# Mutations in a minibinder against a Bacteroidota PH domain-containing protein

Target sequence: MFKKLFSSNKSVLSNAEVEAAMTTVDGVKLGESDDMLLYGGFQELNDYLFFEALFVSKKSFKTMDGATIIFKSSKGDLTLPSSIQEFECEYAKPLQRHVAQVSFDIDKSGIKKIQAKSYDSVEFKVKKKVFNLLNVK

Starting binder sequence: NPEIEKILDEMQKLVDELKENPKEFKEDKIERFNDLTKEFMELIKKGGTAKYMQRAIEIYKEIKKYSPKVLQ

The predicted pose of the binder on its target:
């Protein structure tokens, strides 16, 4: 009787369980909400600098018109446009999450702000969807 | 997008040349790589994909291992 009830309690992985199941993540955790985990790091291509975001989301998204990520703080916002216009999630069945890696244009001052965790929240805007995440620690 | 693919293929060819004959990889090849990178960035902003961006970043990482002169 109760065996089936206990089995159904594990039908949806929590963010914590998803993070535990991820074996390698190239990046630092930068934000979390109930719907989304954000990890990020930095890459270069000559003098071009990128914020490389990894989104791990309960909800899918796709765009042909780019996206924007905003690191919000009381001392000012850092707004980064996506480097590309077209991208979408891929569903990772073992994680029960939609996953996307997206490049955003950034400069050195923006890198320092993110590395210092000098923000309160993160807003990711893609098409008509808006995801709001809290800073971690 | 065949234009972006051509640029990425040429960038990869330069990496392959460097790996095969490092001593023959001179400043004109480095300058060519840098010009291709600039052209790539102009095109990707107009209509590229995440896979193209990831490929370019990986090509750049590879060439940087063998030629620290590949800089802006």
């Amino acid at each position: 009787m109760f065996k089936k009830l206990f089995s159904s309690n594990k039908s949806v992985l929590s963010n914590a369980e998803v993070e535990a199941a991820m074996t390698t993540v190239d990046g630092v955790k930068l934000g979390e909400s109930d719907d989304m985990l954000l990890y990020g790091g930095f890459q270069e291509l000559n003098d071009y600098l990128f914020f490389e975001a990894l989104f791990v989301s309960k909800k899918s998204f796709k765009t042909m018109d780019g996206a924007t990520i905003i690191f919000k703080s009381s001392k000012g916002d850092l707004t980064l446009p996506s480097s590309i216009q077209e991208f979408e999630c891929e569903y990772a069945k073992p994680l029960q999450r939609h996953v996307a890696q997206v490049s955003f244009d950034i400069d050195k001052s923006g890198i320092k702000k993110i590395q210092a965790k000098s923000y309160d929240s993160v807003e990711f805007k893609v098409k008509k969807k808006v995801f709001n995440l809290l800073n971690v620690k | 997008n065949p234009e972006i693919e051509k640029i990425l293929d040429e960038m990869q060819k330069l990496v392959d040349e460097l790996k095969e004959n490092p001593k023959e990889f001179k400043e004109d090849k480095i300058e060519r790589f840098n010009d291709l990178t600039k052209e790539f960035m102009e095109l990707i902003k107009k209509g590229g994909t995440a896979k193209y961006m990831q490929r370019a970043i990986e090509i750049y990482k590879e060439i940087k291992k063998y030629s620290p002169k590949v800089l802006q």

The site on the target, a PH domain-containing protein from Bacteroidota, combined nonpolar strand residues L45, Y48 and F50 with polar Q43, E44, Q101 and D105, and loops bearing N46 and I84. The 72-residue binder met it through helices 2 and 3. All structures and outcomes were computed rather than measured, with each mutation's effect inferred from a predicted interface. Each mutant was made from, and compared with, the best design so far, called the incumbent. Below, residues are the binder's unless marked as the target's.

1. Y52N replaced a helix 3 tyrosine that had no consistent contact with the target. Relative to the starting design, it improved predicted binding, and the mutant became the incumbent. N52 made no consistent contact either, so the contacts did not explain the gain.

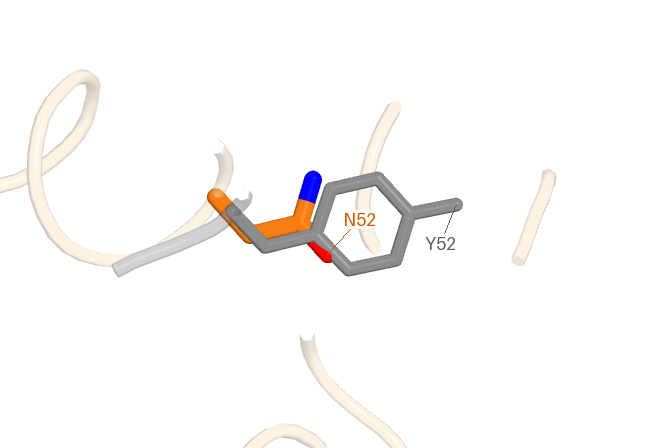
Y52N is shown with the old side chain gray and the new one orange; target residues, blue in the close-ups, were too distant to draw here. Dashes in these pictures mark polar contacts in a single prediction; the text goes by what most predictions agree on, which may be fewer bonds.

2. K61F replaced a helix 3 lysine that hydrogen-bonded to target Q43. Judged against the incumbent, the mutant's predicted hold was far looser. It could not be placed reliably on the target, possibly because a bulky nonpolar ring suited the polar surroundings of target Q43 poorly.

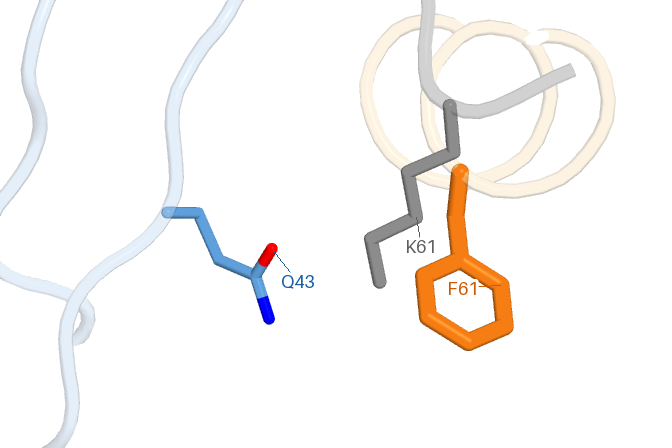
K61F is shown with target Q43.

3. Y60F removed the hydroxyl from a helix 3 tyrosine that lay against target E44, L45 and N46. The computed binding outlook was strongly negative. F60 touched the same residues, so the contacts left the loss unexplained, although the hydroxyl may have suited this partly polar patch.

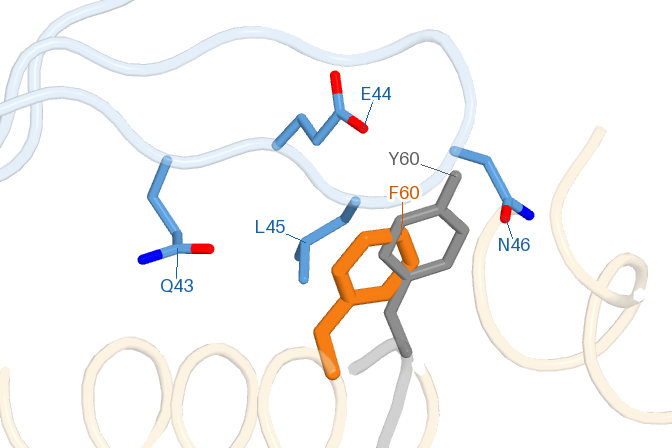
Y60F is shown with target Q43, E44, L45 and N46.

4. I44Q changed a helix 2 isoleucine that rested on target I84. The modelled interaction suffered badly. Q44 still reached target I84, but a polar amide was presumably a poor partner for that hydrocarbon side chain.

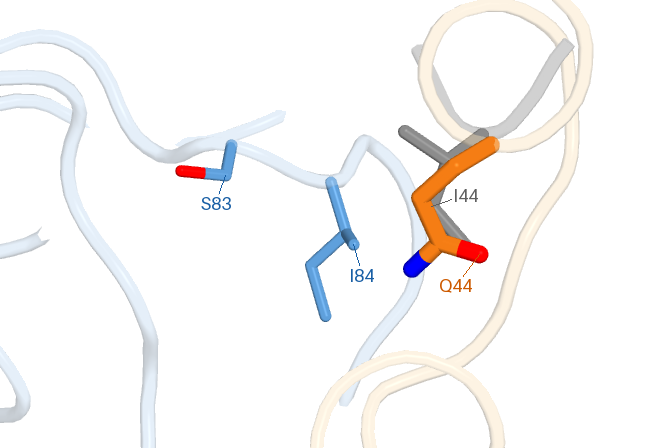
I44Q is shown with target S83 and I84.

5. Y60L put leucine in place of the tyrosine covering target E44, L45 and N46. Its predicted effect on binding was highly unfavorable. No dependable binding arrangement emerged. Together with Y60F, this suggested that hydrophobicity was not enough here and that the whole phenol group mattered.

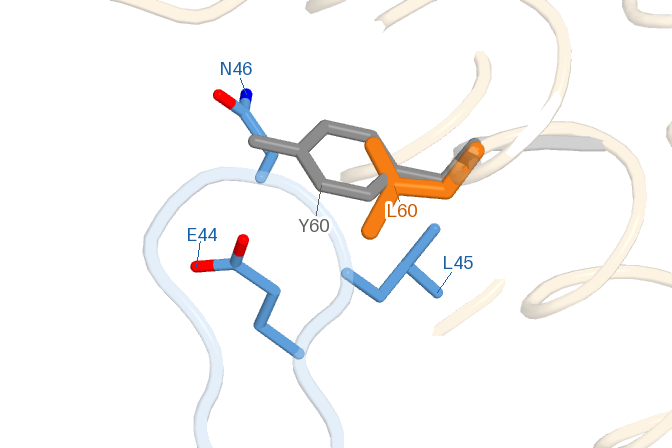
Y60L, laid onto the earlier design's pose, is shown with target E44, L45 and N46.

6. N34D/M41L/A50I/Y60F altered both interface helices. N34 had hydrogen-bonded to target N46, M41 had packed against target Y48 and F50, A50 had grazed target I84 and Q101, and Y60 had covered target E44 through N46. The combination sharply reduced predicted binding. D34 only brushed target N46, L41 kept its partners, I50 met target I84 and F87, and F60 lost target E44. T37 also parted from target Y48, and K61 lost its bond to target Q43. Y60F, damaging alone, may have sufficed for the loss; the other mutations were not isolated.

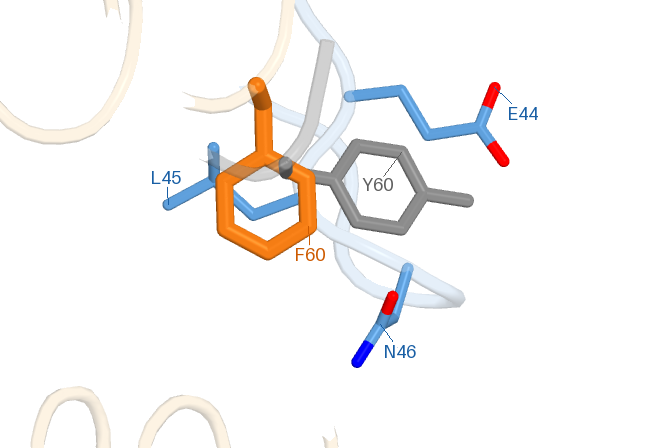
Y60F, from the combined mutant, is shown with target E44, L45 and N46.

7. K64R exchanged the helix 3 lysine that formed a salt bridge with target E44. The expected hold was neither firmer nor looser than the incumbent's, and K64 was retained. R64 formed the same bridge, suggesting that either positive side chain could serve.

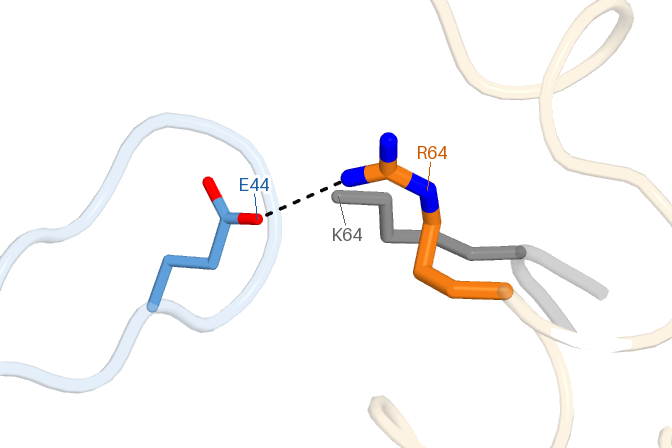
K64R is shown with target E44.

8. G48I added a side chain to a loop glycine that lightly touched target I84 and E86. The outlook for binding was predicted to be much poorer. The mutant had no well-defined position on the target. A branched residue may have crowded the target loop or disfavored a backbone turn accessible to glycine.

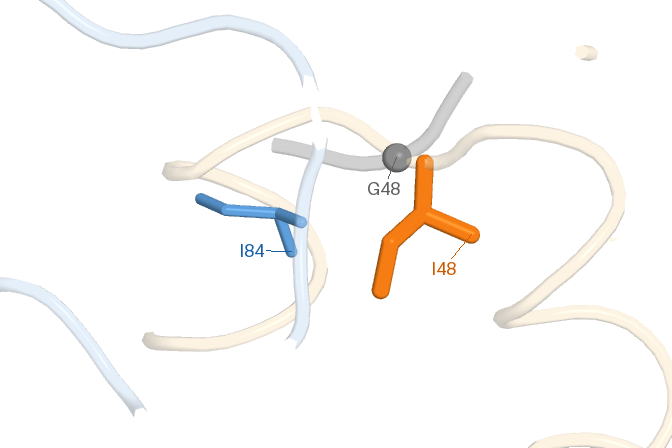
G48I is shown with target I84.

9. N34H/I44N/G48V/V70T changed the asparagine bonded to target N46, the isoleucine on target I84, the glycine near target I84 and E86, and a loop valine without a regular partner. The computed interaction suffered heavily. H34 bonded to and lay against target N46, N44 hydrogen-bonded to the backbone of target S83, V48 made only glancing contact, and T70 remained unengaged. M53 gained packing against target I84, and I57 against target F50. Polarity at 44 and bulk at 48 plausibly outweighed these additions, as the single mutants had suggested.

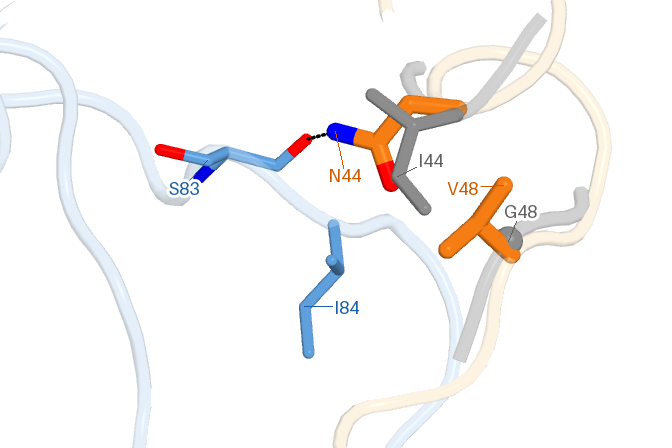
I44N and G48V are shown with target S83 and I84.

10. G48I/M53S/Y60L/K64Y replaced the same loop glycine, the methionine on target F50, the tyrosine over target E44 through N46, and the lysine paired with target E44. The modelled effect on binding was strongly unfavorable, and no reliable complex was obtained. G48I and Y60L had each been damaging alone, so nothing separate could be concluded about M53S or K64Y.

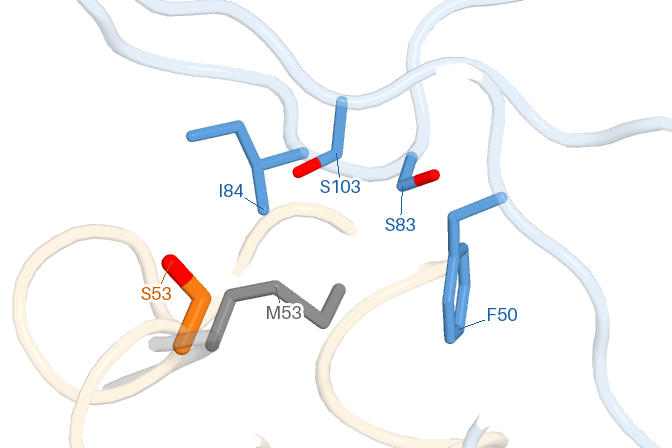
M53S, with the mutant laid onto the earlier design's pose, is shown with target F50, S83, I84 and S103.

11. A50K lengthened a helix 3 alanine that just reached target I84 and Q101. Relative to the incumbent, it greatly reduced expected binding. The binder's placement became uncertain, perhaps because a long, charged side chain could not be accommodated beside the target's I84 loop.

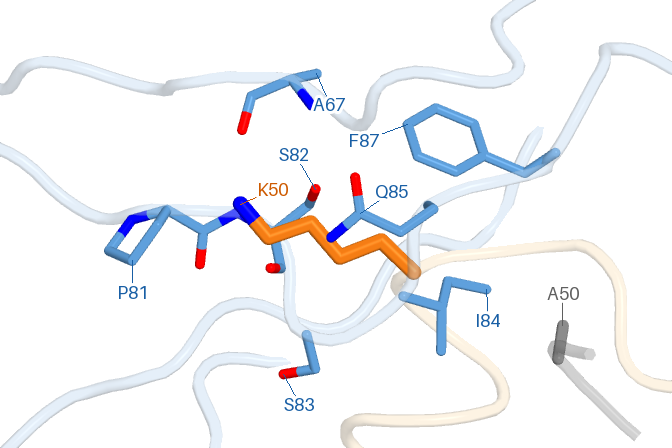
A50K, laid onto the earlier design's pose, is shown with target residues including S83, I84, Q85 and F87.

12. T49L replaced a loop threonine in marginal contact with target I84. The predicted hold was about as firm as the incumbent's, and T49 stayed. L49 leaned on target E86, where a nonpolar side chain probably gained little from a charged partner.

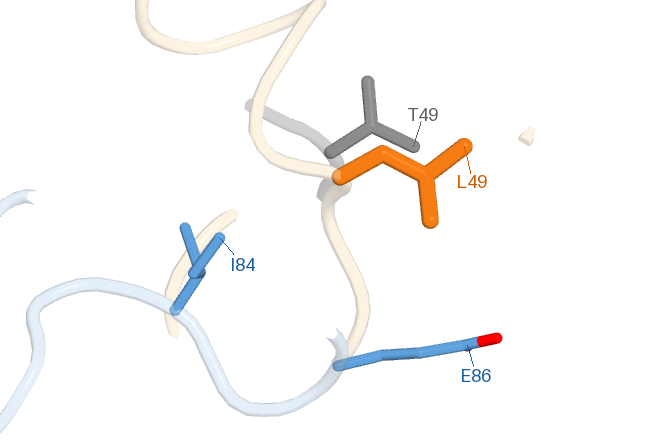
T49L is shown with target I84 and E86.

13. I44L substituted an isomer for the isoleucine resting on target I84. The computed outlook was negative, though less so than for I44Q. L44 kept that contact, which suggested that shape, perhaps branching near the backbone, mattered as well as hydrophobicity.

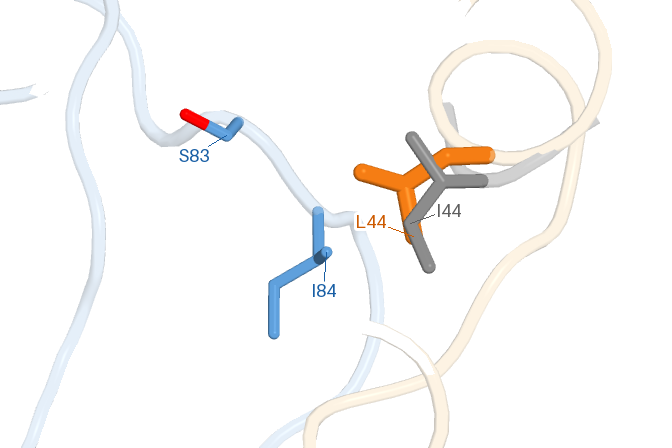
I44L is shown with target S83 and I84.

14. F33W enlarged a helix 2 phenylalanine that lacked any persistent target contact. The modelled interaction benefited, and this mutant became the incumbent. W33 hydrogen-bonded to target N46, presumably through the indole NH that phenylalanine lacks, a likely source of the gain. The bond from K61 to target Q43 disappeared, so its loss alone probably did not explain the K61F result.

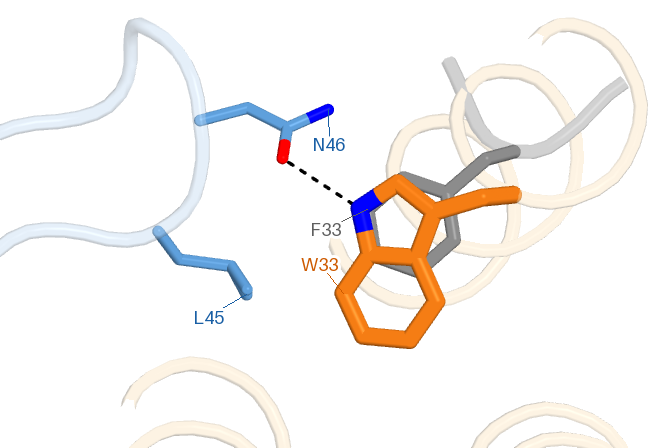
F33W is shown with target L45 and N46.

15. N34Y/M41Y/I44F/Q72R put aromatic rings at the positions facing target N46, target Y48 and F50, and target I84, and changed the unengaged terminal glutamine. The predicted effect on binding was very unfavorable. Y34 touched target N46 without the hydrogen bond, Y41 kept its packing and bonded to target D105, F44 met target S83 and I84, and R72 formed a salt bridge with target D47. However, T37 lost target Y48, and K45 lost its salt bridge with target D105. The larger rings may together have disturbed the seating of helix 2.

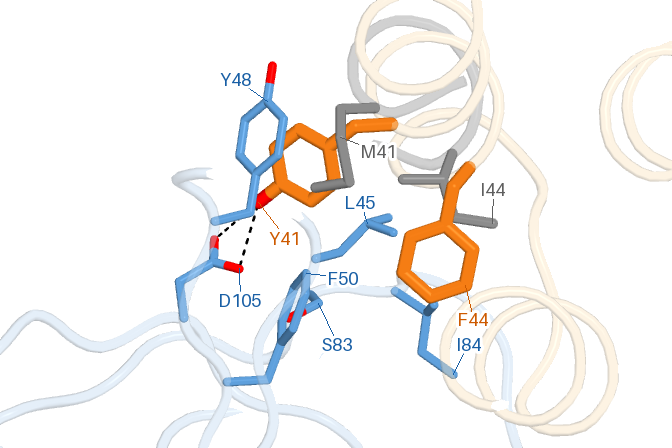
M41Y and I44F are shown with target L45, Y48, F50, S83, I84 and D105.

16. K23E reversed the charge of a loop lysine with no lasting target contact. It did essentially nothing to computed binding and was not kept. E23 likewise found no partner, consistent with a position outside the interface.

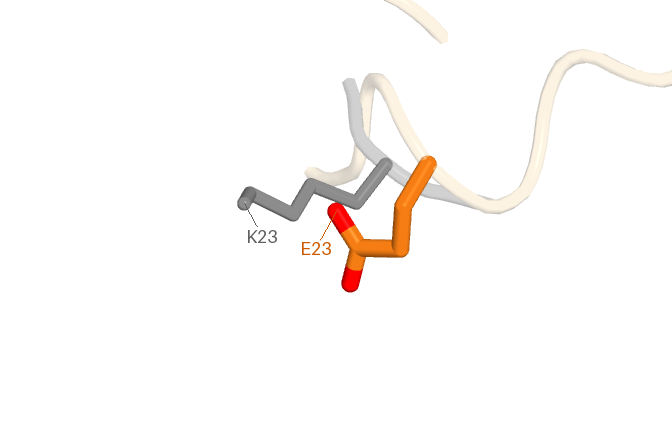
K23E is shown with no target residue near enough to draw.

17. K13E/I44V/A50S/I63Y spanned all three helices. K13 and I63 had no regular target partners, I44 rested on target I84, and A50 skimmed target I84, E86 and Q101. Judged against the incumbent, the predicted hold was firmer, and all four mutations were kept. S50 hydrogen-bonded to the backbone of target Q101, V44 only grazed target I84, and E13 and Y63 stayed unengaged. New packing joined M41 to target L45, Q54 to target Q101, and I57 to target F50. The serine bond and smaller valine may have let the helices settle better, but no mutation could be credited individually.

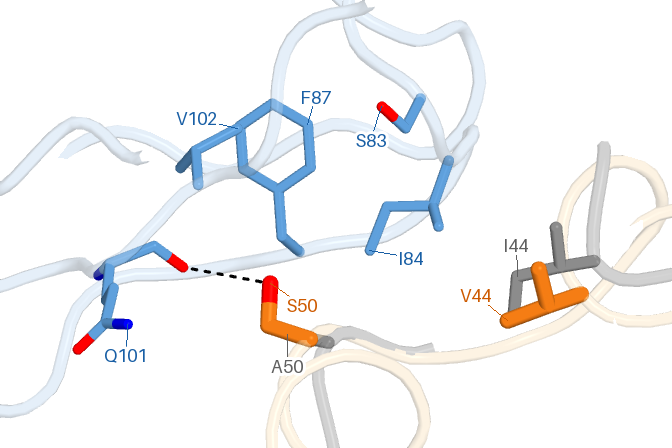
A50S and I44V are shown with target S83, I84, F87, Q101 and V102.

The best design overall carried K13E/F33W/I44V/A50S/Y52N/I63Y. Its predicted binding was far better than the starting design's, and its interface was modelled with confidence.

Final binder sequence: NPEIEKILDEMQELVDELKENPKEFKEDKIERWNDLTKEFMELVKKGGTSKNMQRAIEIYKEYKKYSPKVLQ

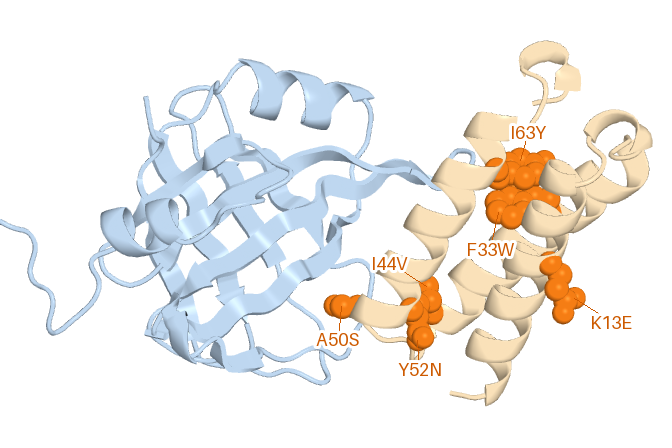
The final complex is shown with the target pale blue, the binder pale orange and the side chains that differ from the start as orange spheres.

The predictions favored a binder that covered the target's nonpolar L45, Y48 and F50 with T37 and the hydrophobic F40, M41, M53 and I57. Around this patch they favored matched polar groups: W33 and N34 hydrogen-bonding to target N46, K45 pairing with target D105, and lysine or arginine at 64 pairing with target E44. Position 60 called for tyrosine over phenylalanine or leucine. Near target I84 and Q101, compact residues were preferred: glycine at 48, isoleucine at 44 and alanine at 50, or valine and serine at the latter two as part of the final combination. Asparagine was preferred to tyrosine at 52 for reasons the contacts did not reveal. The predictions disfavored glutamine or leucine at 44, branched bulk at 48, lysine at 50 and phenylalanine at 61, as well as several added rings along the contact face of helix 2, even when these made new contacts.